Designing a nanobody against ImmR

The target was the HTH-type transcriptional regulator ImmR from Dorea longicatena: MKEFSKNLKTLRAKQGLSQKELANQLHVERSTVAGWETKDRVPDAEILIRLAAVLNTSIDDLLKG

The starting nanobody, numbered sequentially along its chain, was: DVQLVESGGGLVQPGGSLRLSCAASGFTIGTYVMGWFRQAPGKEREFIGAIHRGDGSTWYAYSEKGRFTISRDNSKNTLYLQMNSLRPEDTAVYYCAAVSPSRSGKPVRMYWGQGTLVTVSS

The predicted pose of the binder on its target:
Amino acid sequence: MKEFSKNLKTLRAKQGLSQKELANQLHVERSTVAGWETKDRVPDAEILIRLAAVLNTSIDDLLKG
Amino acid sequence: DVQLVESGGGLVQPGGSLRLSCAASGFTIGTYVMGWFRQAPGKEREFIGAIHRGDGSTWYAYSEKGRFTISRDNSKNTLYLQMNSLRPEDTAVYYCAAVSPSRSGKPVRMYWGQGTLVTVSS
Repeated sequence: MKEFSKNLKTLRAKQGLSQKELANQLHVERSTVAGWETKDRVPDAEILIRLAAVLNTSIDDLLKG
Repeated sequence: DVQLVESGGGLVQPGGSLRLSCAASGFTIGTYVMGWFRQAPGKEREFIGAIHRGDGSTWYAYSEKGRFTISRDNSKNTLYLQMNSLRPEDTAVYYCAAVSPSRSGKPVRMYWGQGTLVTVSS
């Protein structure tokens, strides 16, 4: 989803996190975060919940169009 | 030490309702993002919905439109899943999950309960 990739990049930048820093927080590779921000690829709900926690946001904000 | 214990599962008839509870200890539930998942036999674990820390706003998986409601009772440190209009395909083990708040330089942690079985059958 293009909306997710844009929202993730915006919210990550708002928190002042690099892709590597976000990846470390989630226990994933930096390339995985890069893929989320550049491709039509939405992670599973388990990771979405972790993203909401790290980014201090809602899953709705991550997914809204 | 964080612990989540689900309860309230059981056998229910199609069209029935059931409320699951998730008793939390080791943290105050309003400070963690929490959610519900389920796993039907032979299938991958499926996200149901989540409740955010603080204001308690909720988000649901698209497939659960309007049948399930997540709430919490801070005085009992307990998360709930109200399930209505149950169907046989809702048969699964239901799991509560909690995600610790972000801390500087520390990865968030995800905690799982042991699950409670819901069987929807005549």

All structures and effects described here were computed predictions rather than measurements, and real binding may differ.

1. We begin with R53N in the binder's CDR2, together with S102T, R103F and K106A in CDR3. The starting design had no reliable placement on the target, so the old residues had no assignable partners. The mutant was predicted to be neutral. Removing three positive charges in this way left the placement unresolved, and the starting design remained the parent sequence.

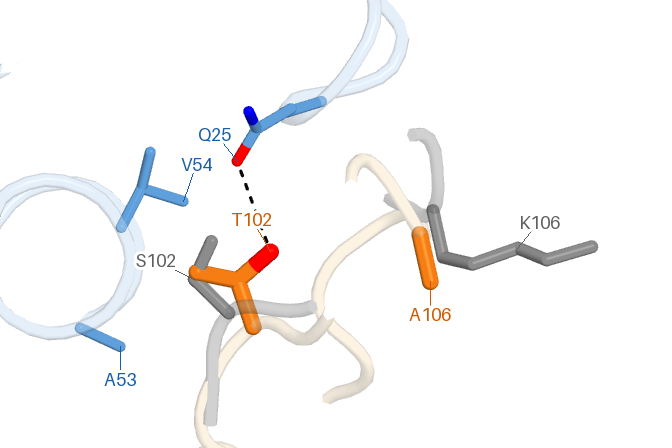
S102T and K106A are shown with target Q25, A53 and V54, with old side chains in gray, new ones in orange and target residues in blue. Here and below, any dashes link polar atoms that lie close in one sampled model; the text counts only contacts that most of the models share.

2. The next mutant combined R53M and W59L in CDR2 with V99M and S102I in CDR3, again at positions with unknown contacts. Predicted affinity fell. These hydrophobic side chains produced no dependable binding mode, so there were no contacts to explain the loss.

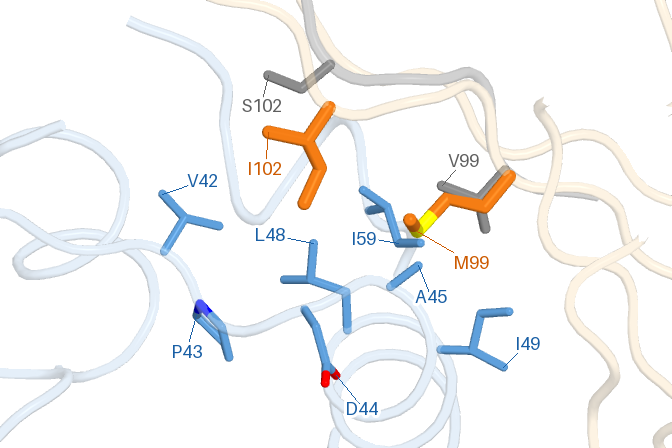
S102I and V99M are shown with target A45, L48, I49 and I59, with the old binder laid onto the new pose.

3. Here the replacements were all in CDR3: R103D, K106L, V108Y and M110I. None of the old residues had an established partner. The set was predicted to weaken binding. The loop became less positive and gained an aromatic ring, but its position remained too uncertain to blame either change.

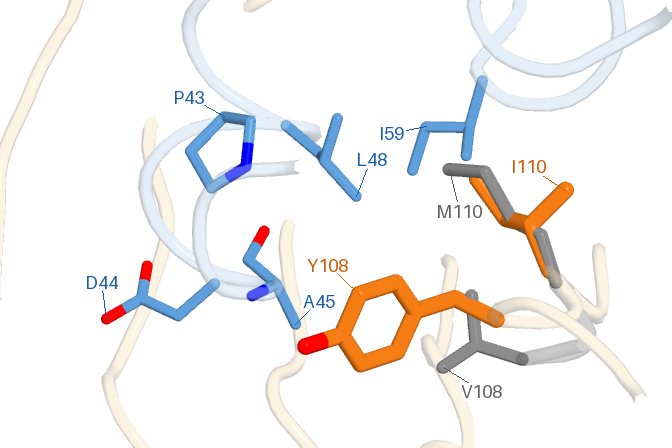
V108Y and M110I appear with target P43, D44, A45 and L48, with the old binder laid onto the new pose.

4. A50L, H52L and R53L in CDR2 came with S100F in CDR3, replacing small or polar residues whose contacts were undefined. This mutant was predicted to be deleterious. No convincing complex emerged, which suggested that simply adding hydrophobic surface was insufficient.

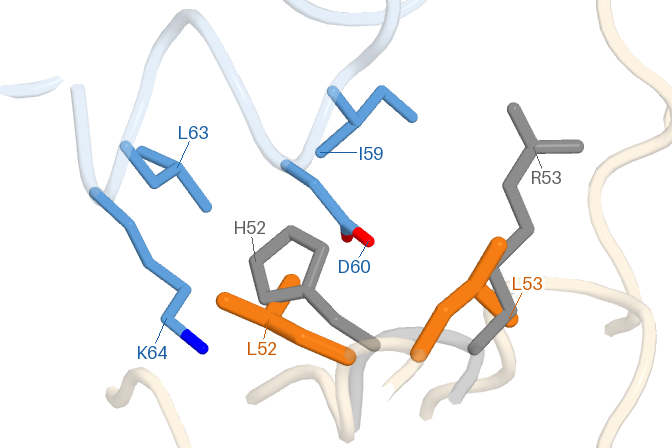
H52L and R53L are drawn with target I59, D60, L63 and K64, with the old binder superimposed on the new pose.

5. Now consider W59Y in CDR2 with V99Y, V108R and M110W in CDR3, where the original partners were likewise unknown. The result was a fall in predicted affinity. All three CDR3 side chains had grown, but without a trustworthy structure the cause stayed open.

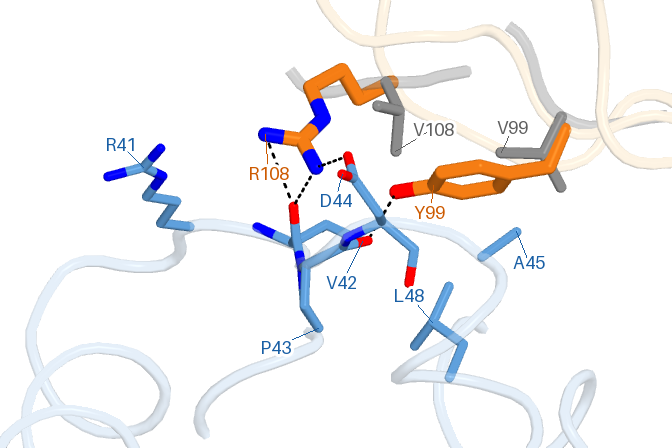
V108R and V99Y are drawn with target R41, V42, P43 and D44, with the old binder superimposed on the new pose.

6. V33T exchanged a CDR1 valine, with no assignable contact, for a polar residue of similar shape. It was predicted to leave binding about the same. The added hydroxyl did not settle the nanobody's position, and the starting design was still the parent sequence.

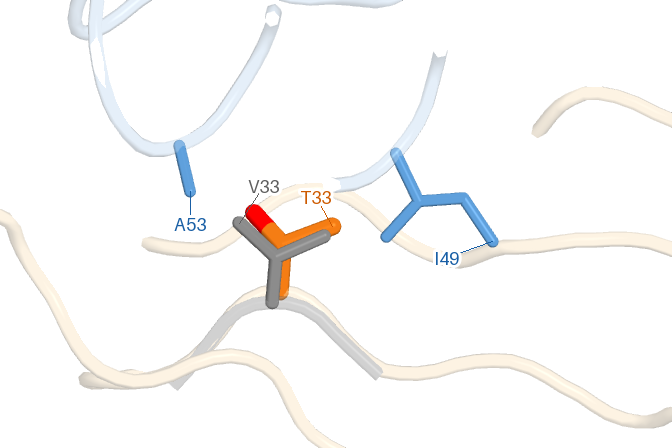
V33T is shown with target I49 and A53.

7. R53Q in CDR2 was combined with S102L, K106I and V108T in CDR3, all at positions without defined partners. Predicted affinity rose sharply, and this mutant became the parent sequence. We could now see an interface. Binder Q53 hydrogen-bonded to target N56 and the backbone of A52. Binder L102 lay against target Q25 and V54, while T108 also touched V54 and used its backbone to hydrogen-bond to Q25. Binder I106 had no persistent partner. Nonpolar packing flanked by hydrogen bonds probably anchored the loops, although no single replacement could take the credit.

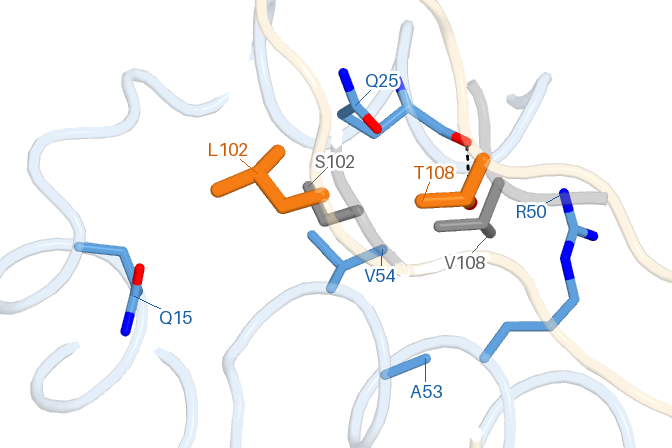
V108T and S102L are shown with target Q15, Q25, R50, A53 and V54.

8. This mutant carried G30S and Y32W in CDR1, H52T in CDR2 and S100T in CDR3. Binder H52 had rested against target S58 and I59, hydrogen-bonding to the latter's backbone. S100 had grazed target A53, and neither CDR1 residue had a lasting contact. The combination was predicted to be beneficial and was carried forward. S30 and W32 still lacked steady partners, T100 still grazed A53, and T52 only brushed the target. Elsewhere, binder F37 and F47 took over from V33 and A50 against target I49, F47 left target I59, and binder W59 reached target A45. The gain may have come from this repacking more than from the new side chains' own contacts.

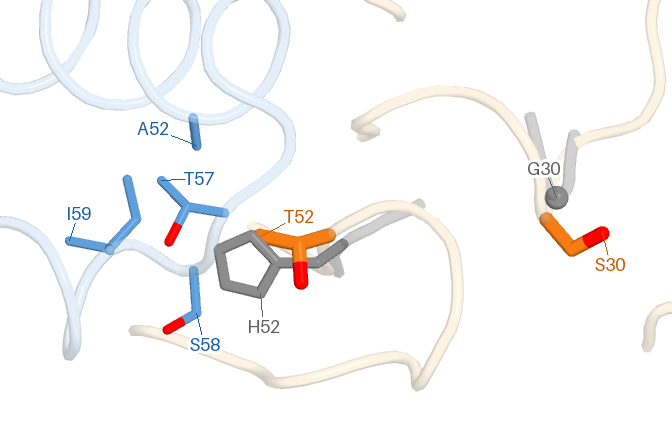
H52T and G30S are shown with target A52, T57, S58 and I59.

9. Next came Q53L and W59K in CDR2, with V99L and R103Q in CDR3. Q53 had hydrogen-bonded to target A52 and N56, and W59 had covered target A45, L48, I59 and L63. V99 had sat against target I49, R50 and A53, while the R103 backbone had bonded to target Q25. The mutant was predicted to weaken binding greatly, and it could no longer be placed reliably. Leucine lacked glutamine's hydrogen-bonding amide, and lysine brought charge to a hydrophobic patch. Both were plausible causes, but neither was tested alone.

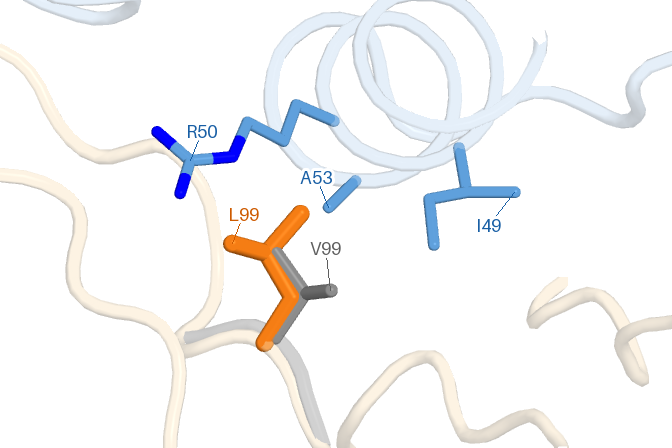
V99L is shown with target I49, R50 and A53, with the mutant laid onto the earlier design's pose.

10. M110Y changed just one CDR3 residue, a methionine that had leaned on target I49 and R50. Predicted affinity fell steeply. The binding mode became uncertain, perhaps because a flexible methionine fitted where a rigid, wider ring could not.

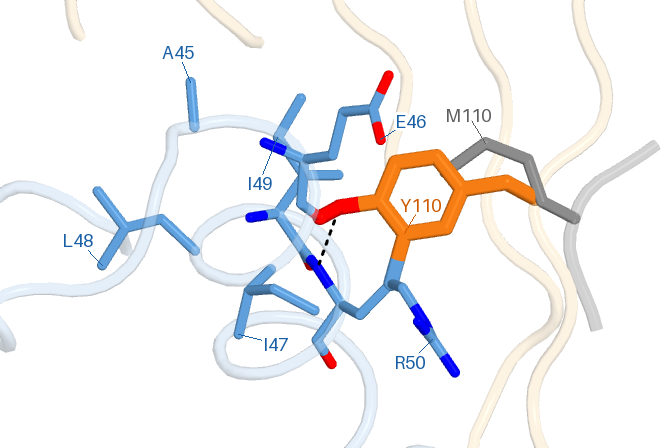
M110Y is shown with target A45 through R50.

11. S104R replaced a CDR3 serine that had made no consistent contact with the target. This was predicted to strengthen binding, and the mutant became the parent sequence. R104 hydrogen-bonded to the backbone of target Q15, lay along L17 and formed a salt bridge with E21. Meanwhile, binder Q53 gained a hydrogen bond to the backbone of target A53, and T108 lost a backbone hydrogen bond to target Q25. The longer side chain probably helped by reaching a patch that serine could not.

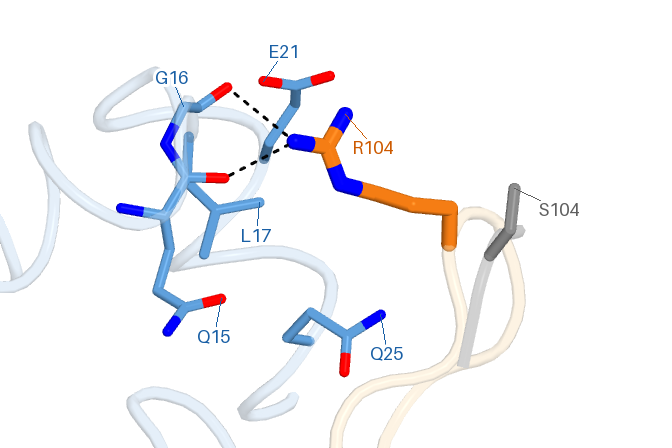
S104R is shown with target Q15, L17, E21 and Q25.

12. T52R in CDR2 was joined by P101S, L102S and M110F in CDR3. T52 had touched target S58, and P101 had skimmed target A53. L102 had contacted target L17, Q25 and V54, and M110 had met target E46 and I49. The set was predicted to be strongly deleterious, with no dependable complex remaining. A ring at binder position 110 recalled M110Y, though the lost leucine, a looser loop or crowding at position 52 could also have contributed.

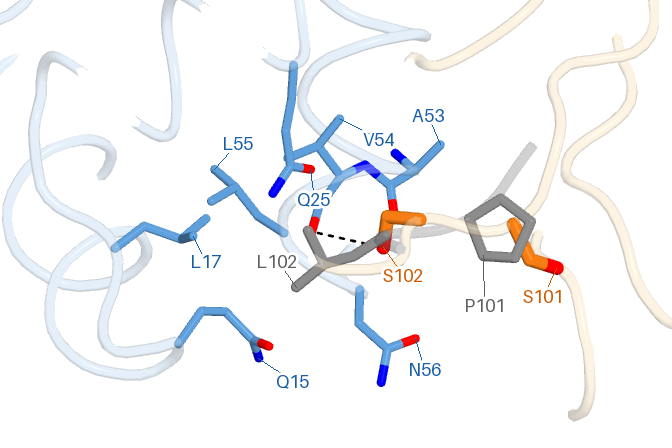
L102S and P101S are shown with target L17, Q25, A53 and V54.

13. R104Y replaced the CDR3 arginine that had engaged target Q15, L17 and E21. Predicted affinity was essentially unchanged, and the parent sequence kept its arginine. Tyrosine preserved the hydrogen bond to the Q15 backbone and the packing on L17, but lost the salt bridge, while binder L102 gained contact with Q15. Reach, packing and a hydrogen-bond donor therefore seemed more important here than positive charge.

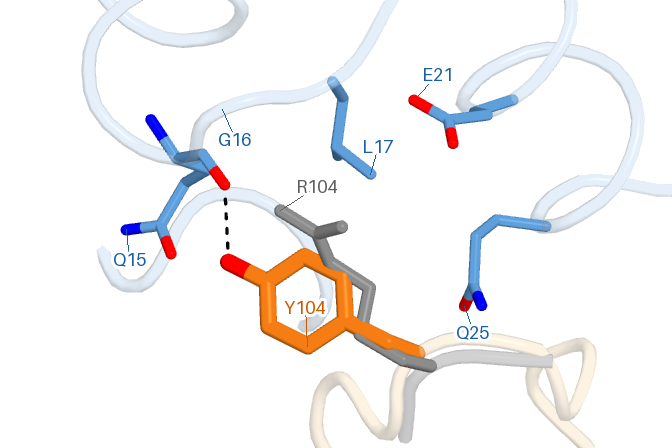
R104Y is shown with target Q15, L17, E21 and Q25.

14. Q53R, L102S and T108V restored starting residues, alongside R104T. In CDR2, Q53 had hydrogen-bonded to target A52, A53 and N56. In CDR3, L102 and R104 had together covered target Q15, L17, E21, Q25 and V54, and T108 had engaged Q25 and V54. A large fall in predicted affinity followed. S102 retained only V54, and T104 merely brushed Q25. V108 kept the bond between its backbone and that of Q25, but lacked threonine's hydroxyl bond. R53 still engaged target A53 and N56, but lost A52. These combined losses probably outweighed new packing on target I49 and R50.

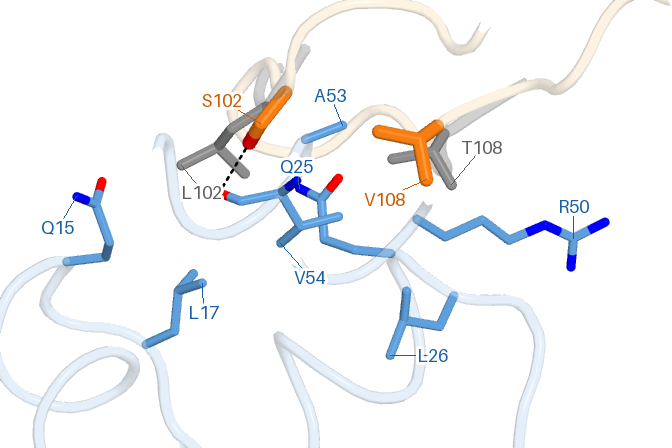
T108V and L102S are shown with target L17, Q25, R50 and V54.

15. V99Y altered the CDR3 valine that had nestled against target I49, R50 and A53. On its own, this replacement was predicted to weaken binding severely. The nanobody lost its well-defined placement, suggesting that there was too little room for tyrosine against this target helix. Earlier mutants with larger residues here were consistent with that reading, although they carried other replacements too.

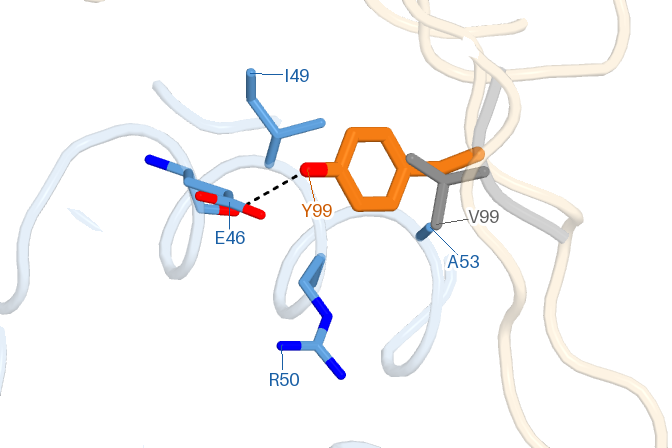
V99Y is shown with target E46, I49, R50 and A53.

16. T52H and Q53R in CDR2, with L102S and T108V in CDR3, all restored starting residues. T52 had touched target S58, and Q53 had bonded to target A52, A53 and N56. L102 and T108 had shared target Q25 and V54, with L102 also reaching L17. The mutant was predicted to be highly deleterious. H52 regained its hydrogen bond to the target I59 backbone, but the A52 bond, the hydroxyl bond to Q25 and much of the leucine's packing disappeared. Binder W59 also lost target A45 and L48 while gaining D60. Because R104 was retained this time, suspicion fell on the three reversions shared with mutant 14, without singling out any one.

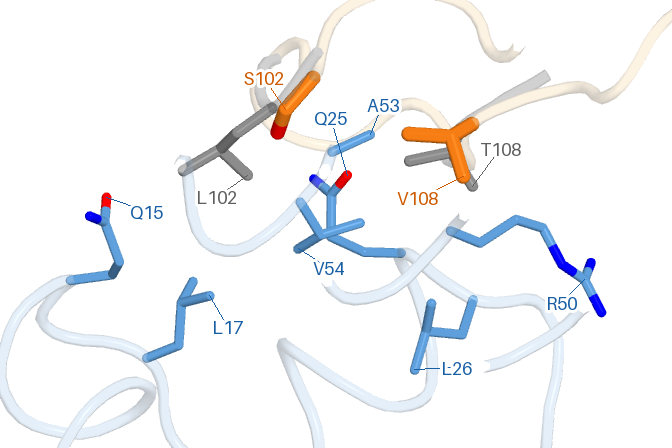
T108V and L102S are drawn with target Q15, L17, Q25, R50 and V54.

The best design overall was mutant 11, which carried G30S, Y32W, H52T, R53Q, S100T, S102L, S104R, K106I and V108T. Its predicted binding was far stronger than that of the starting design, with moderate confidence in the modelled interface.

Its sequence was: DVQLVESGGGLVQPGGSLRLSCAASGFTISTWVMGWFRQAPGKEREFIGAITQGDGSTWYAYSEKGRFTISRDNSKNTLYLQMNSLRPEDTAVYYCAAVTPLRRGIPTRMYWGQGTLVTVSS

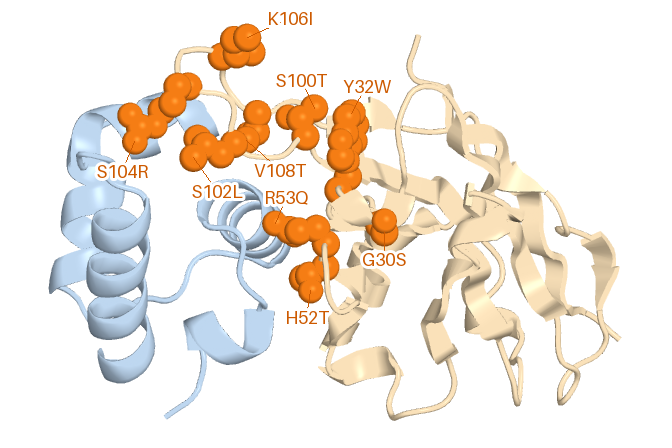
The whole final complex is shown with the target in pale blue, the binder in pale orange and side chains that differ from the start as orange spheres.

So what did this target want from a binder? The predictions favored hydrophobic cover for target A45, L48, I49, A53, I59 and L63, supplied by binder V33, F37, F47, W59, V99 and M110. Beside that patch, framework R45 formed a salt bridge with target E46. The clearest preferences were for a compact valine at binder position 99 and a flexible methionine at 110.

Around this core, the predictions favored binder Q53, L102 and T108 as a group: an amide to hydrogen-bond near target N56, a leucine to cover target L17, Q25 and V54, and a small hydroxyl-bearing residue to meet the Q25 backbone. At binder position 104, they favored a long side chain able to pack on target L17 and donate a hydrogen bond to Q15, with arginine and tyrosine serving about equally.

They argued most directly against bulky aromatic rings at binder positions 99 and 110. With less certainty, because these replacements came only in combinations, they also argued against giving up W59, shrinking L102 to serine, or removing the hydrogen-bonding groups of Q53 and T108.